A nanobody against a BLUF domain-containing protein

The starting design was a nanobody (VHH) set against a BLUF domain-containing protein, with all three CDR loops on the target. The structures and binding changes described here are model predictions, not experimental observations.

Target sequence: MFLVRLIYTSQVTGEFSKDDIEQIISSAKENNRRAGITGLLCFNRKYFLQVLEGTRTQVNALYHHILQDSRHTQVILLSYHEITQREFDQWHMAYVPEAGLRSEVCQRYSGSKEFNPLLMLGDSCLKLLLELRGAVPQATL

Starting binder sequence: DVQLQASGGGSVQAGGSLRLSCVASQNIAFFVGVGWYRQVPGSQRERVALIFMGETDYAGSVEGRFTISRDNAKNSIYLQMNNLKPEDSAVYYCRATNAPDYWGQGTQVTVSS

Backbone model:
Amino acid sequence: MFLVRLIYTSQVTGEFSKDDIEQIISSAKENNRRAGITGLLCFNRKYFLQVLEGTRTQVNALYHHILQDSRHTQVILLSYHEITQREFDQWHMAYVPEAGLRSEVCQRYSGSKEFNPLLMLGDSCLKLLLELRGAVPQATL
Amino acid sequence: DVQLQASGGGSVQAGGSLRLSCVASQNIAFFVGVGWYRQVPGSQRERVALIFMGETDYAGSVEGRFTISRDNAKNSIYLQMNNLKPEDSAVYYCRATNAPDYWGQGTQVTVSS
Repeated sequence: MFLVRLIYTSQVTGEFSKDDIEQIISSAKENNRRAGITGLLCFNRKYFLQVLEGTRTQVNALYHHILQDSRHTQVILLSYHEITQREFDQWHMAYVPEAGLRSEVCQRYSGSKEFNPLLMLGDSCLKLLLELRGAVPQATL
Repeated sequence: DVQLQASGGGSVQAGGSLRLSCVASQNIAFFVGVGWYRQVPGSQRERVALIFMGETDYAGSVEGRFTISRDNAKNSIYLQMNNLKPEDSAVYYCRATNAPDYWGQGTQVTVSS
């Protein structure tokens, strides 16, 4: 079954419960493992930016659940492509928090020092995500 | 690799205070979650305090008495424990998470009546 890559951005709502926090830490990685999904989630206080790689069916199913998640709003699909190989294959999910989104890195892929995926081309977001793979501590599956 | 070194445990009378420290071998600002867990023999490890994506959460049994904090410049995670009770006695483990979880070796806290 062939692979797809999906990239989306969304806006952080700050709606977290105790159960949501536990689910983010413990279950997102396990659910992605079961579905054969790999990816990276970048974020600051305002925006999420996520890349997902996996089969067409599994990636679309996960995206549908993401659209229903109250921890963010205004989900915007930035790109969706059939791919010949994974580029984010080291993790079922890894994270790049705000400390990894330095202004000089953001400026390399946009006209702004601020991390704002809404102001970026989808291809620029992909290039940014590819660079940010190096910001993940001890990348292993 | 990532290594976490926990310290600051010890014996204290009920009502006393302790401050636990956890020093990481890598910059803790790049972990999505940092926290403290505790375990008594024969029980599962339970979450005590967590900072995840900038939000702090505490177990109900310690809320108002314990405070988690971090100092990114020192690569350190702290747990300030006030008004300690005998039921707080446990081995305390720090945790840092991103793709995998990383755990400290633990530090024993003993609270006597």

Numbering is sequential along each chain, not an antibody scheme. The binder's CDR1 lay over target Pro137, Phe43 and Tyr95, while CDR2 covered the helix bearing Ile21 and Ile25. Framework Arg47 formed a salt bridge with target Glu22, and CDR3 hydrogen-bonded to target Lys29, Tyr95 and Gln138. Each swap changed a binder residue, and each mutant was compared with the baseline, the best design up to that point.

T97F replaced a CDR3 threonine that only grazed target Lys29. Predicted binding was reduced. The model found no reliable pose, and a phenyl ring may have been too bulky there.

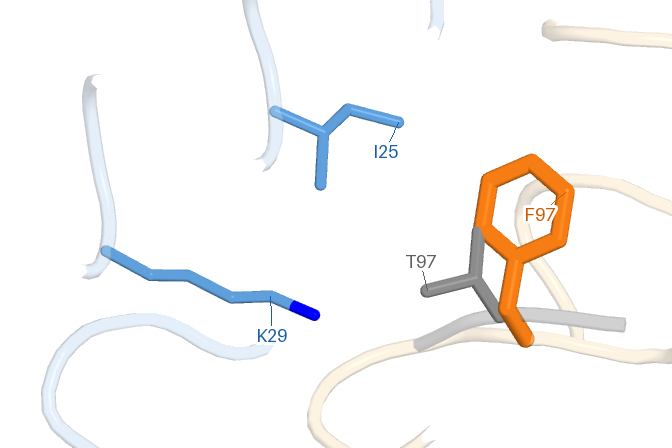
T97F near target Ile25 and Lys29, with the old side chain gray, the new one orange and target residues blue. These views use one predicted model apiece and draw its polar contacts as dashes; the text counts only contacts that most of the models share.

A29L enlarged a CDR1 alanine in faint contact with target Pro97 and Ala99. The mutant underperformed in silico. Its placement was uncertain, leaving the cause unclear.

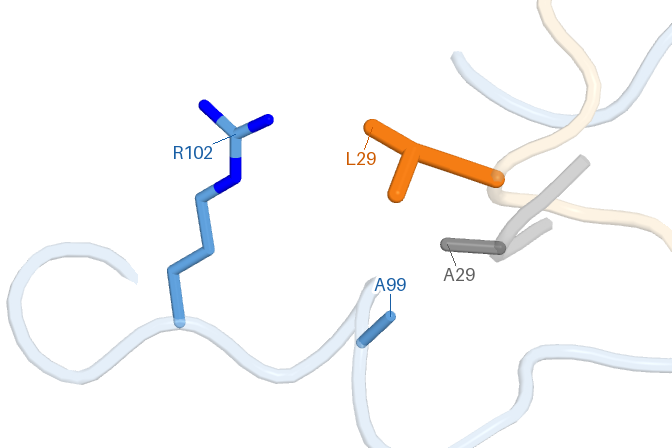
A29L beside target Ala99 and Arg102.

N98E changed a CDR3 asparagine that packed against target Tyr95 and Pro137, hydrogen-bonded to the Tyr95 backbone, and reached Lys29 through its own backbone. Predicted binding was sharply reduced, and no dependable pose emerged. Glutamate is longer, charged and unable to donate a side-chain hydrogen bond, any of which could have mattered.

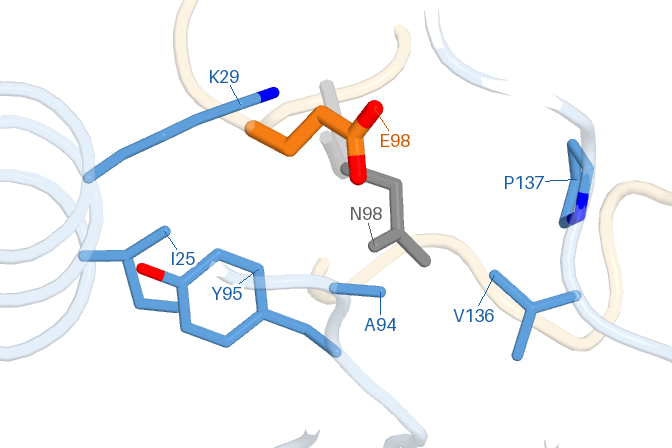
N98E among target Lys29, Ala94, Tyr95 and Pro137.

Y102T shortened a CDR3 tyrosine that hydrogen-bonded to the backbone of target Gln138. The swap was predicted to diminish binding. The pose was unresolved, but threonine's hydroxyl probably could not reach as far.

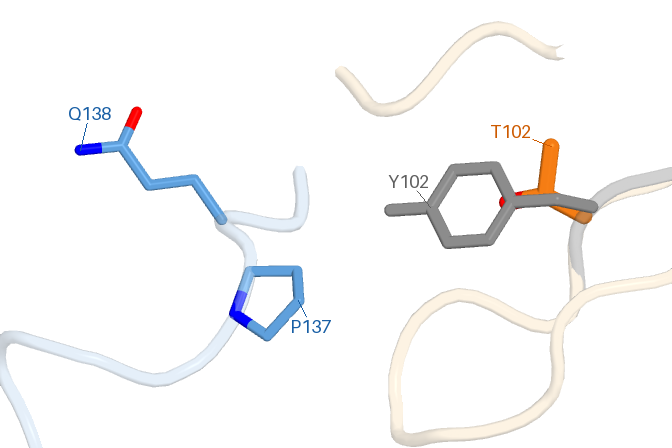
Y102T by target Pro137 and Gln138.

N98D put an acid of nearly the same shape in place of the asparagine bonded to target Tyr95. It underperformed badly in silico, without a settled pose. Since size hardly changed, the likely cause was the lost amide donor or a charge against a largely nonpolar surface.

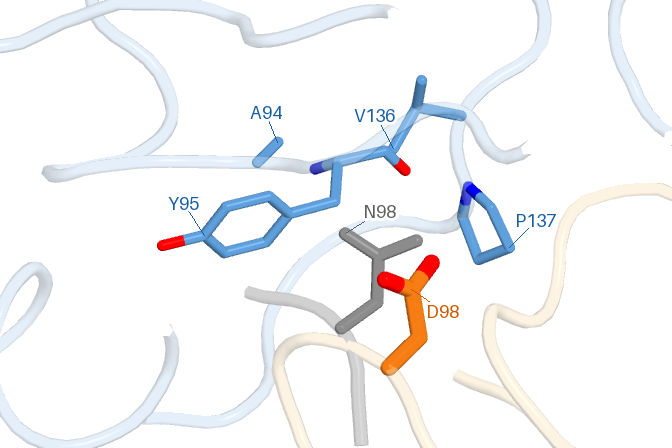
N98D with target Ala94, Tyr95, Val136 and Pro137.

F30L+E55D altered a CDR1 phenylalanine resting on target Ala99, Gly100 and Pro137, and a CDR2 glutamate that brushed Phe16. Predicted binding was improved, and this became the baseline. Leu30 kept target Ala99 and Pro137, while Asp55 stayed marginal. Leucine may have fitted more comfortably, but neither swap was tested alone.

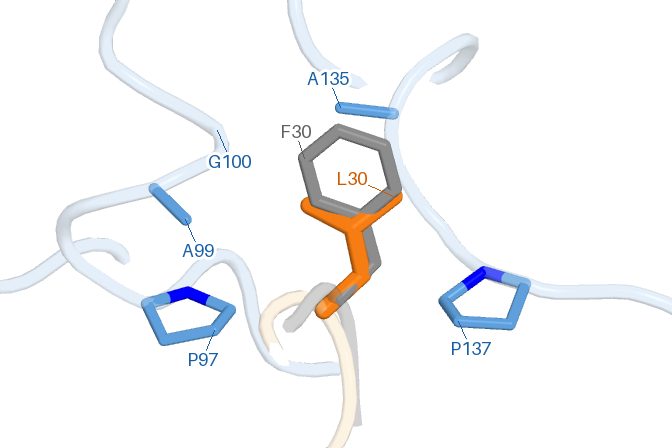
F30L against target Ala99, Gly100 and Pro137.

M53Y+T97G changed a CDR2 methionine packed against target Phe16, Phe43 and Phe48, along with the threonine skimming Ile25 and Lys29. The pair was predicted to diminish binding greatly and could not be placed reliably. A rigid ring might have crowded the aromatic cluster, or glycine might have loosened CDR3.

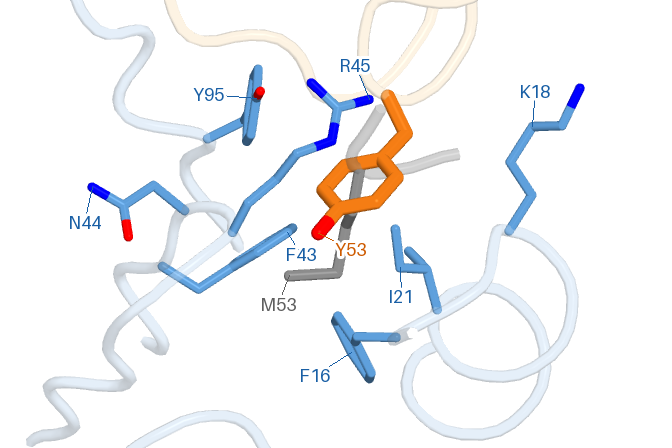
M53Y near target Phe16, Phe43 and Arg45.

G33F added a ring at a CDR1 glycine that had no consistent target contact. It outperformed the baseline in silico and replaced it. Phe33 lay on target Ile21, Glu22 and Ile25, probably covering exposed hydrophobic surface on the helix. Binder Val32 shifted from target Phe43 toward the same isoleucines and Val2 reached Pro137, although Phe52 lost Ile25 and Met53 lost Phe48.

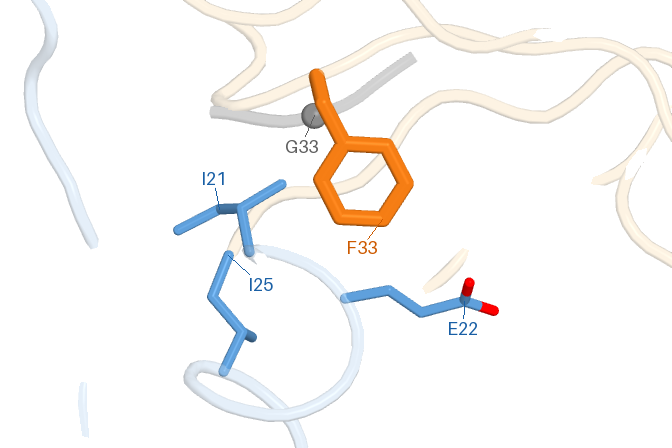
G33F against target Ile21, Glu22 and Ile25.

R95H+N98W replaced a CDR3 arginine salt-bridged to target Glu22 and the asparagine bonded to target Tyr95. Predicted binding was heavily reduced, with no credible pose. Histidine is shorter and mostly neutral, and tryptophan is far larger than asparagine, so either could have been responsible.

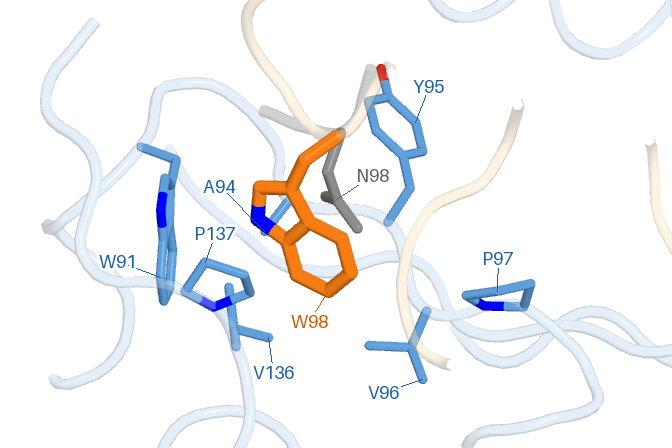
N98W among target Trp91, Tyr95 and Pro137.

R95V+Y102N changed that same arginine and the tyrosine bonded to target Gln138. This mutant fell far short of the baseline in silico. Its pose was undetermined, but valine cannot form a salt bridge, and asparagine lacks tyrosine's reach.

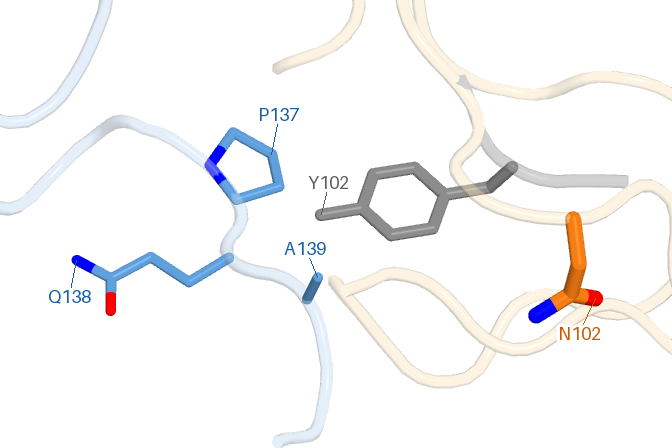
Y102N, laid onto the earlier design's pose, near target Pro137, Gln138 and Ala139.

N98Q lengthened by one carbon the asparagine touching target Tyr95 and Pro137. Predicted binding was greatly reduced. Gln98 packed on target Val136 and Pro137 but lost the Tyr95 hydrogen bond, and binder Leu30 and Phe31 left Pro137. New salt bridges elsewhere did not compensate. Together with N98D, this suggested that the site needed both asparagine's amide and its length.

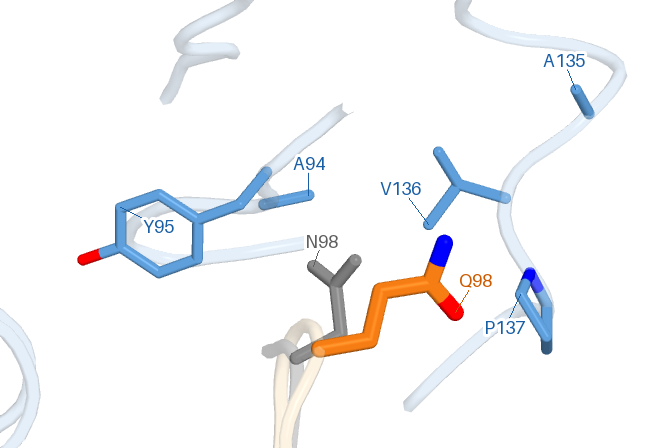
N98Q beside target Tyr95, Val136 and Pro137.

F52I replaced a CDR2 ring lying on target Phe16, Ser17 and Ile21. The swap was predicted to diminish binding markedly. Ile52 touched target Lys18 and Ile21, while binder Arg47 traded Glu22 for Asp19. The smaller, branched side chain probably covered the patch less well and let the binder shift.

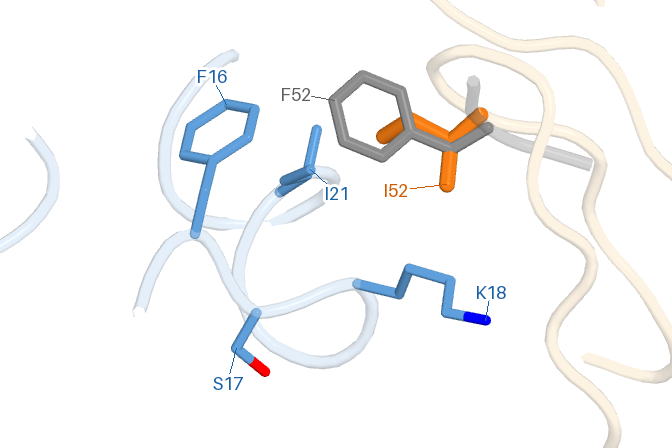
F52I with target Phe16, Ser17, Lys18 and Ile21.

F31L changed a CDR1 phenylalanine packed against target Pro137. It underperformed by a wide margin in silico. Leu31 still touched the proline, but binder Val2 and Asn98 no longer did. Aromatic rings stack well on proline, and this one may also have positioned its neighbors.

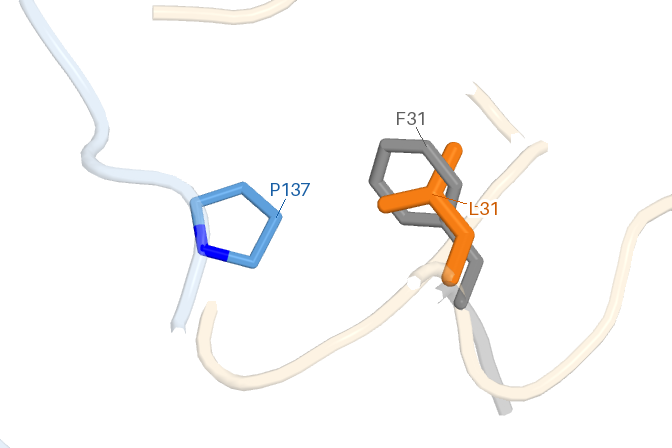
F31L against target Pro137.

L30V+F33L shrank the leucine on target Ala99 and Pro137 and the ring on Ile21, Glu22 and Ile25. Predicted binding was strongly reduced. Val30 retained only Pro137 and Leu33 only Ile25, and the salt bridge from binder Arg47 to Glu22 disappeared. Thinner packing at either site could explain the result.

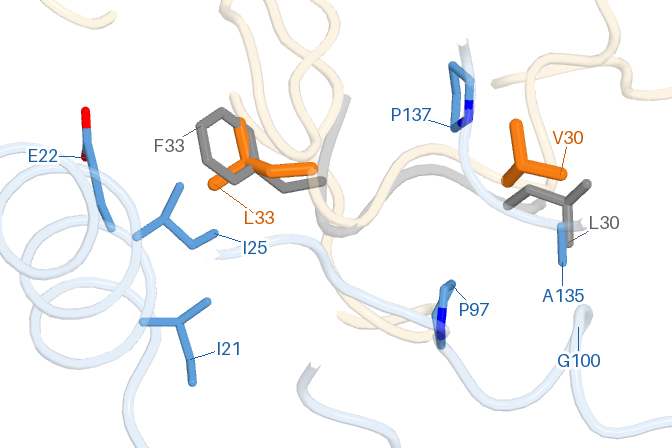
L30V+F33L with target Ile21, Glu22, Ile25 and Pro137.

A99P replaced a CDR3 alanine that nestled against target Trp91 and Ala94 and hydrogen-bonded through its backbone to Lys29. This was predicted to diminish binding severely. Pro99 packed instead on target Ile25, Lys29 and Tyr95, without the hydrogen bond. Proline's constrained backbone probably reshaped the loop.

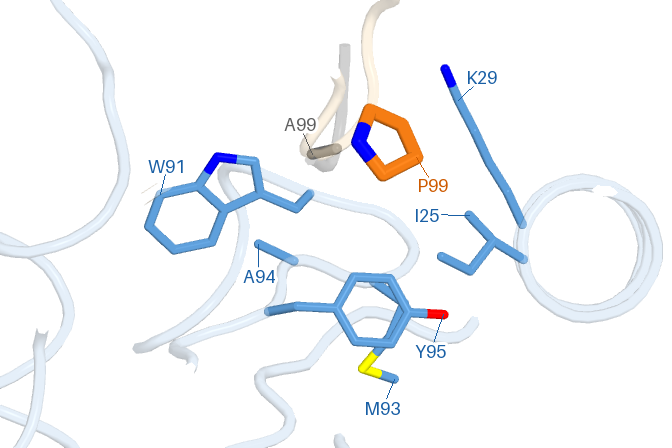
A99P among target Ile25, Lys29, Trp91 and Tyr95.

L30N+N98M changed the leucine on target Ala99 and Pro137 and the asparagine bonded to Tyr95. The mutant did much worse in silico and had no trustworthy pose. It put a polar group at a nonpolar contact and removed a hydrogen-bonding amide, and the two effects could not be separated.

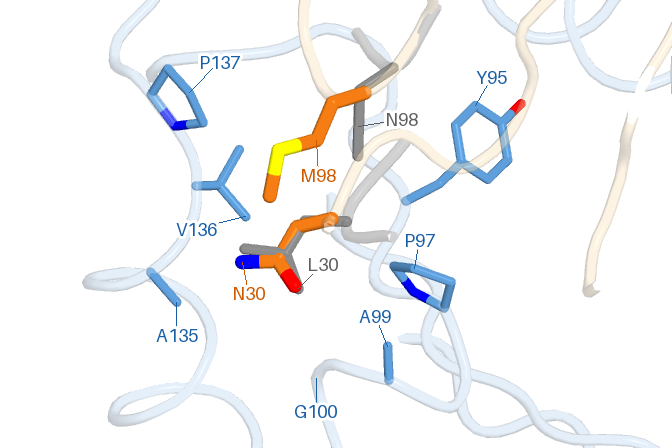
L30N+N98M near target Tyr95, Ala99 and Pro137.

P100Y replaced a CDR3 proline that scarcely met target Lys29. Predicted binding was improved, making this the baseline. Tyr100 only brushed target Lys29, Gln90 and Trp91, too little to explain the gain. Elsewhere, binder Arg47 gained a salt bridge to target Asp19, Asp57 came close to that like charge, and Met53 lost Phe16. Removing proline may have let the loop relax.

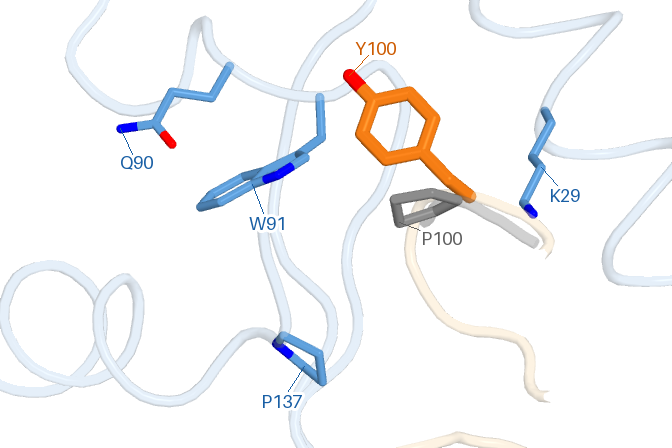
P100Y beside target Lys29, Gln90 and Trp91.

L30I substituted an isomer for the leucine on target Ala99 and Pro137. Predicted binding was reduced. Ile30 touched target Ala135 and Pro137 instead, while binder Gln26 lost its hydrogen bond to Gln138 and Asn98 lost Pro137. Branching nearer the backbone probably disturbed the fit around the proline.

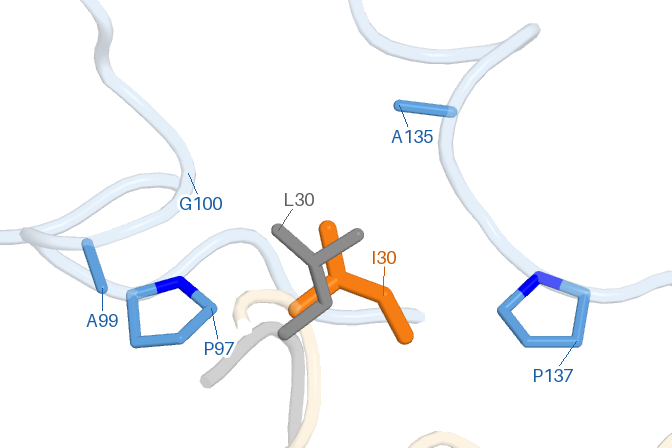
L30I with target Ala99, Ala135 and Pro137.

The best design overall carried F30L+G33F+E55D+P100Y. It far outperformed the starting design in silico, and its interface was predicted with confidence.

Final binder sequence: DVQLQASGGGSVQAGGSLRLSCVASQNIALFVFVGWYRQVPGSQRERVALIFMGDTDYAGSVEGRFTISRDNAKNSIYLQMNNLKPEDSAVYYCRATNAYDYWGQGTQVTVSS

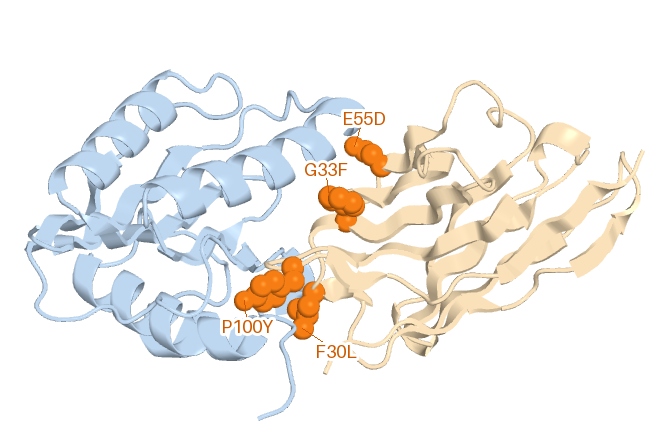
The final complex, with the target pale blue, the binder pale orange and side chains that differ from the start as orange spheres.

The predictions favored broad hydrophobic cover of the target's Ile21 helix, with aromatic rings at binder positions 33 and 52 and valine at 32. Target Pro137 was best served by phenylalanine at 31, with leucine preferred to isoleucine at 30. In CDR3, the model wanted asparagine at 98 for the target's Tyr95 backbone and a small alanine at 99 against Trp91 and Ala94, and it preferred tyrosine to proline at 100. Binder Arg47 and Arg95 complemented the acidic target Glu22, and Met53 sat on Phe43, though these were never swapped individually. Tyr102 also seemed worth keeping, although its hydrogen bond was not among the final contacts.

The predictions disfavored acids or a longer amide at 98, proline at 99, bulkier residues at 29 or 97, and aliphatic replacements for the rings at 31 and 52. New peripheral salt bridges did not rescue predicted binding when the central packing or hydrogen bonds were disturbed.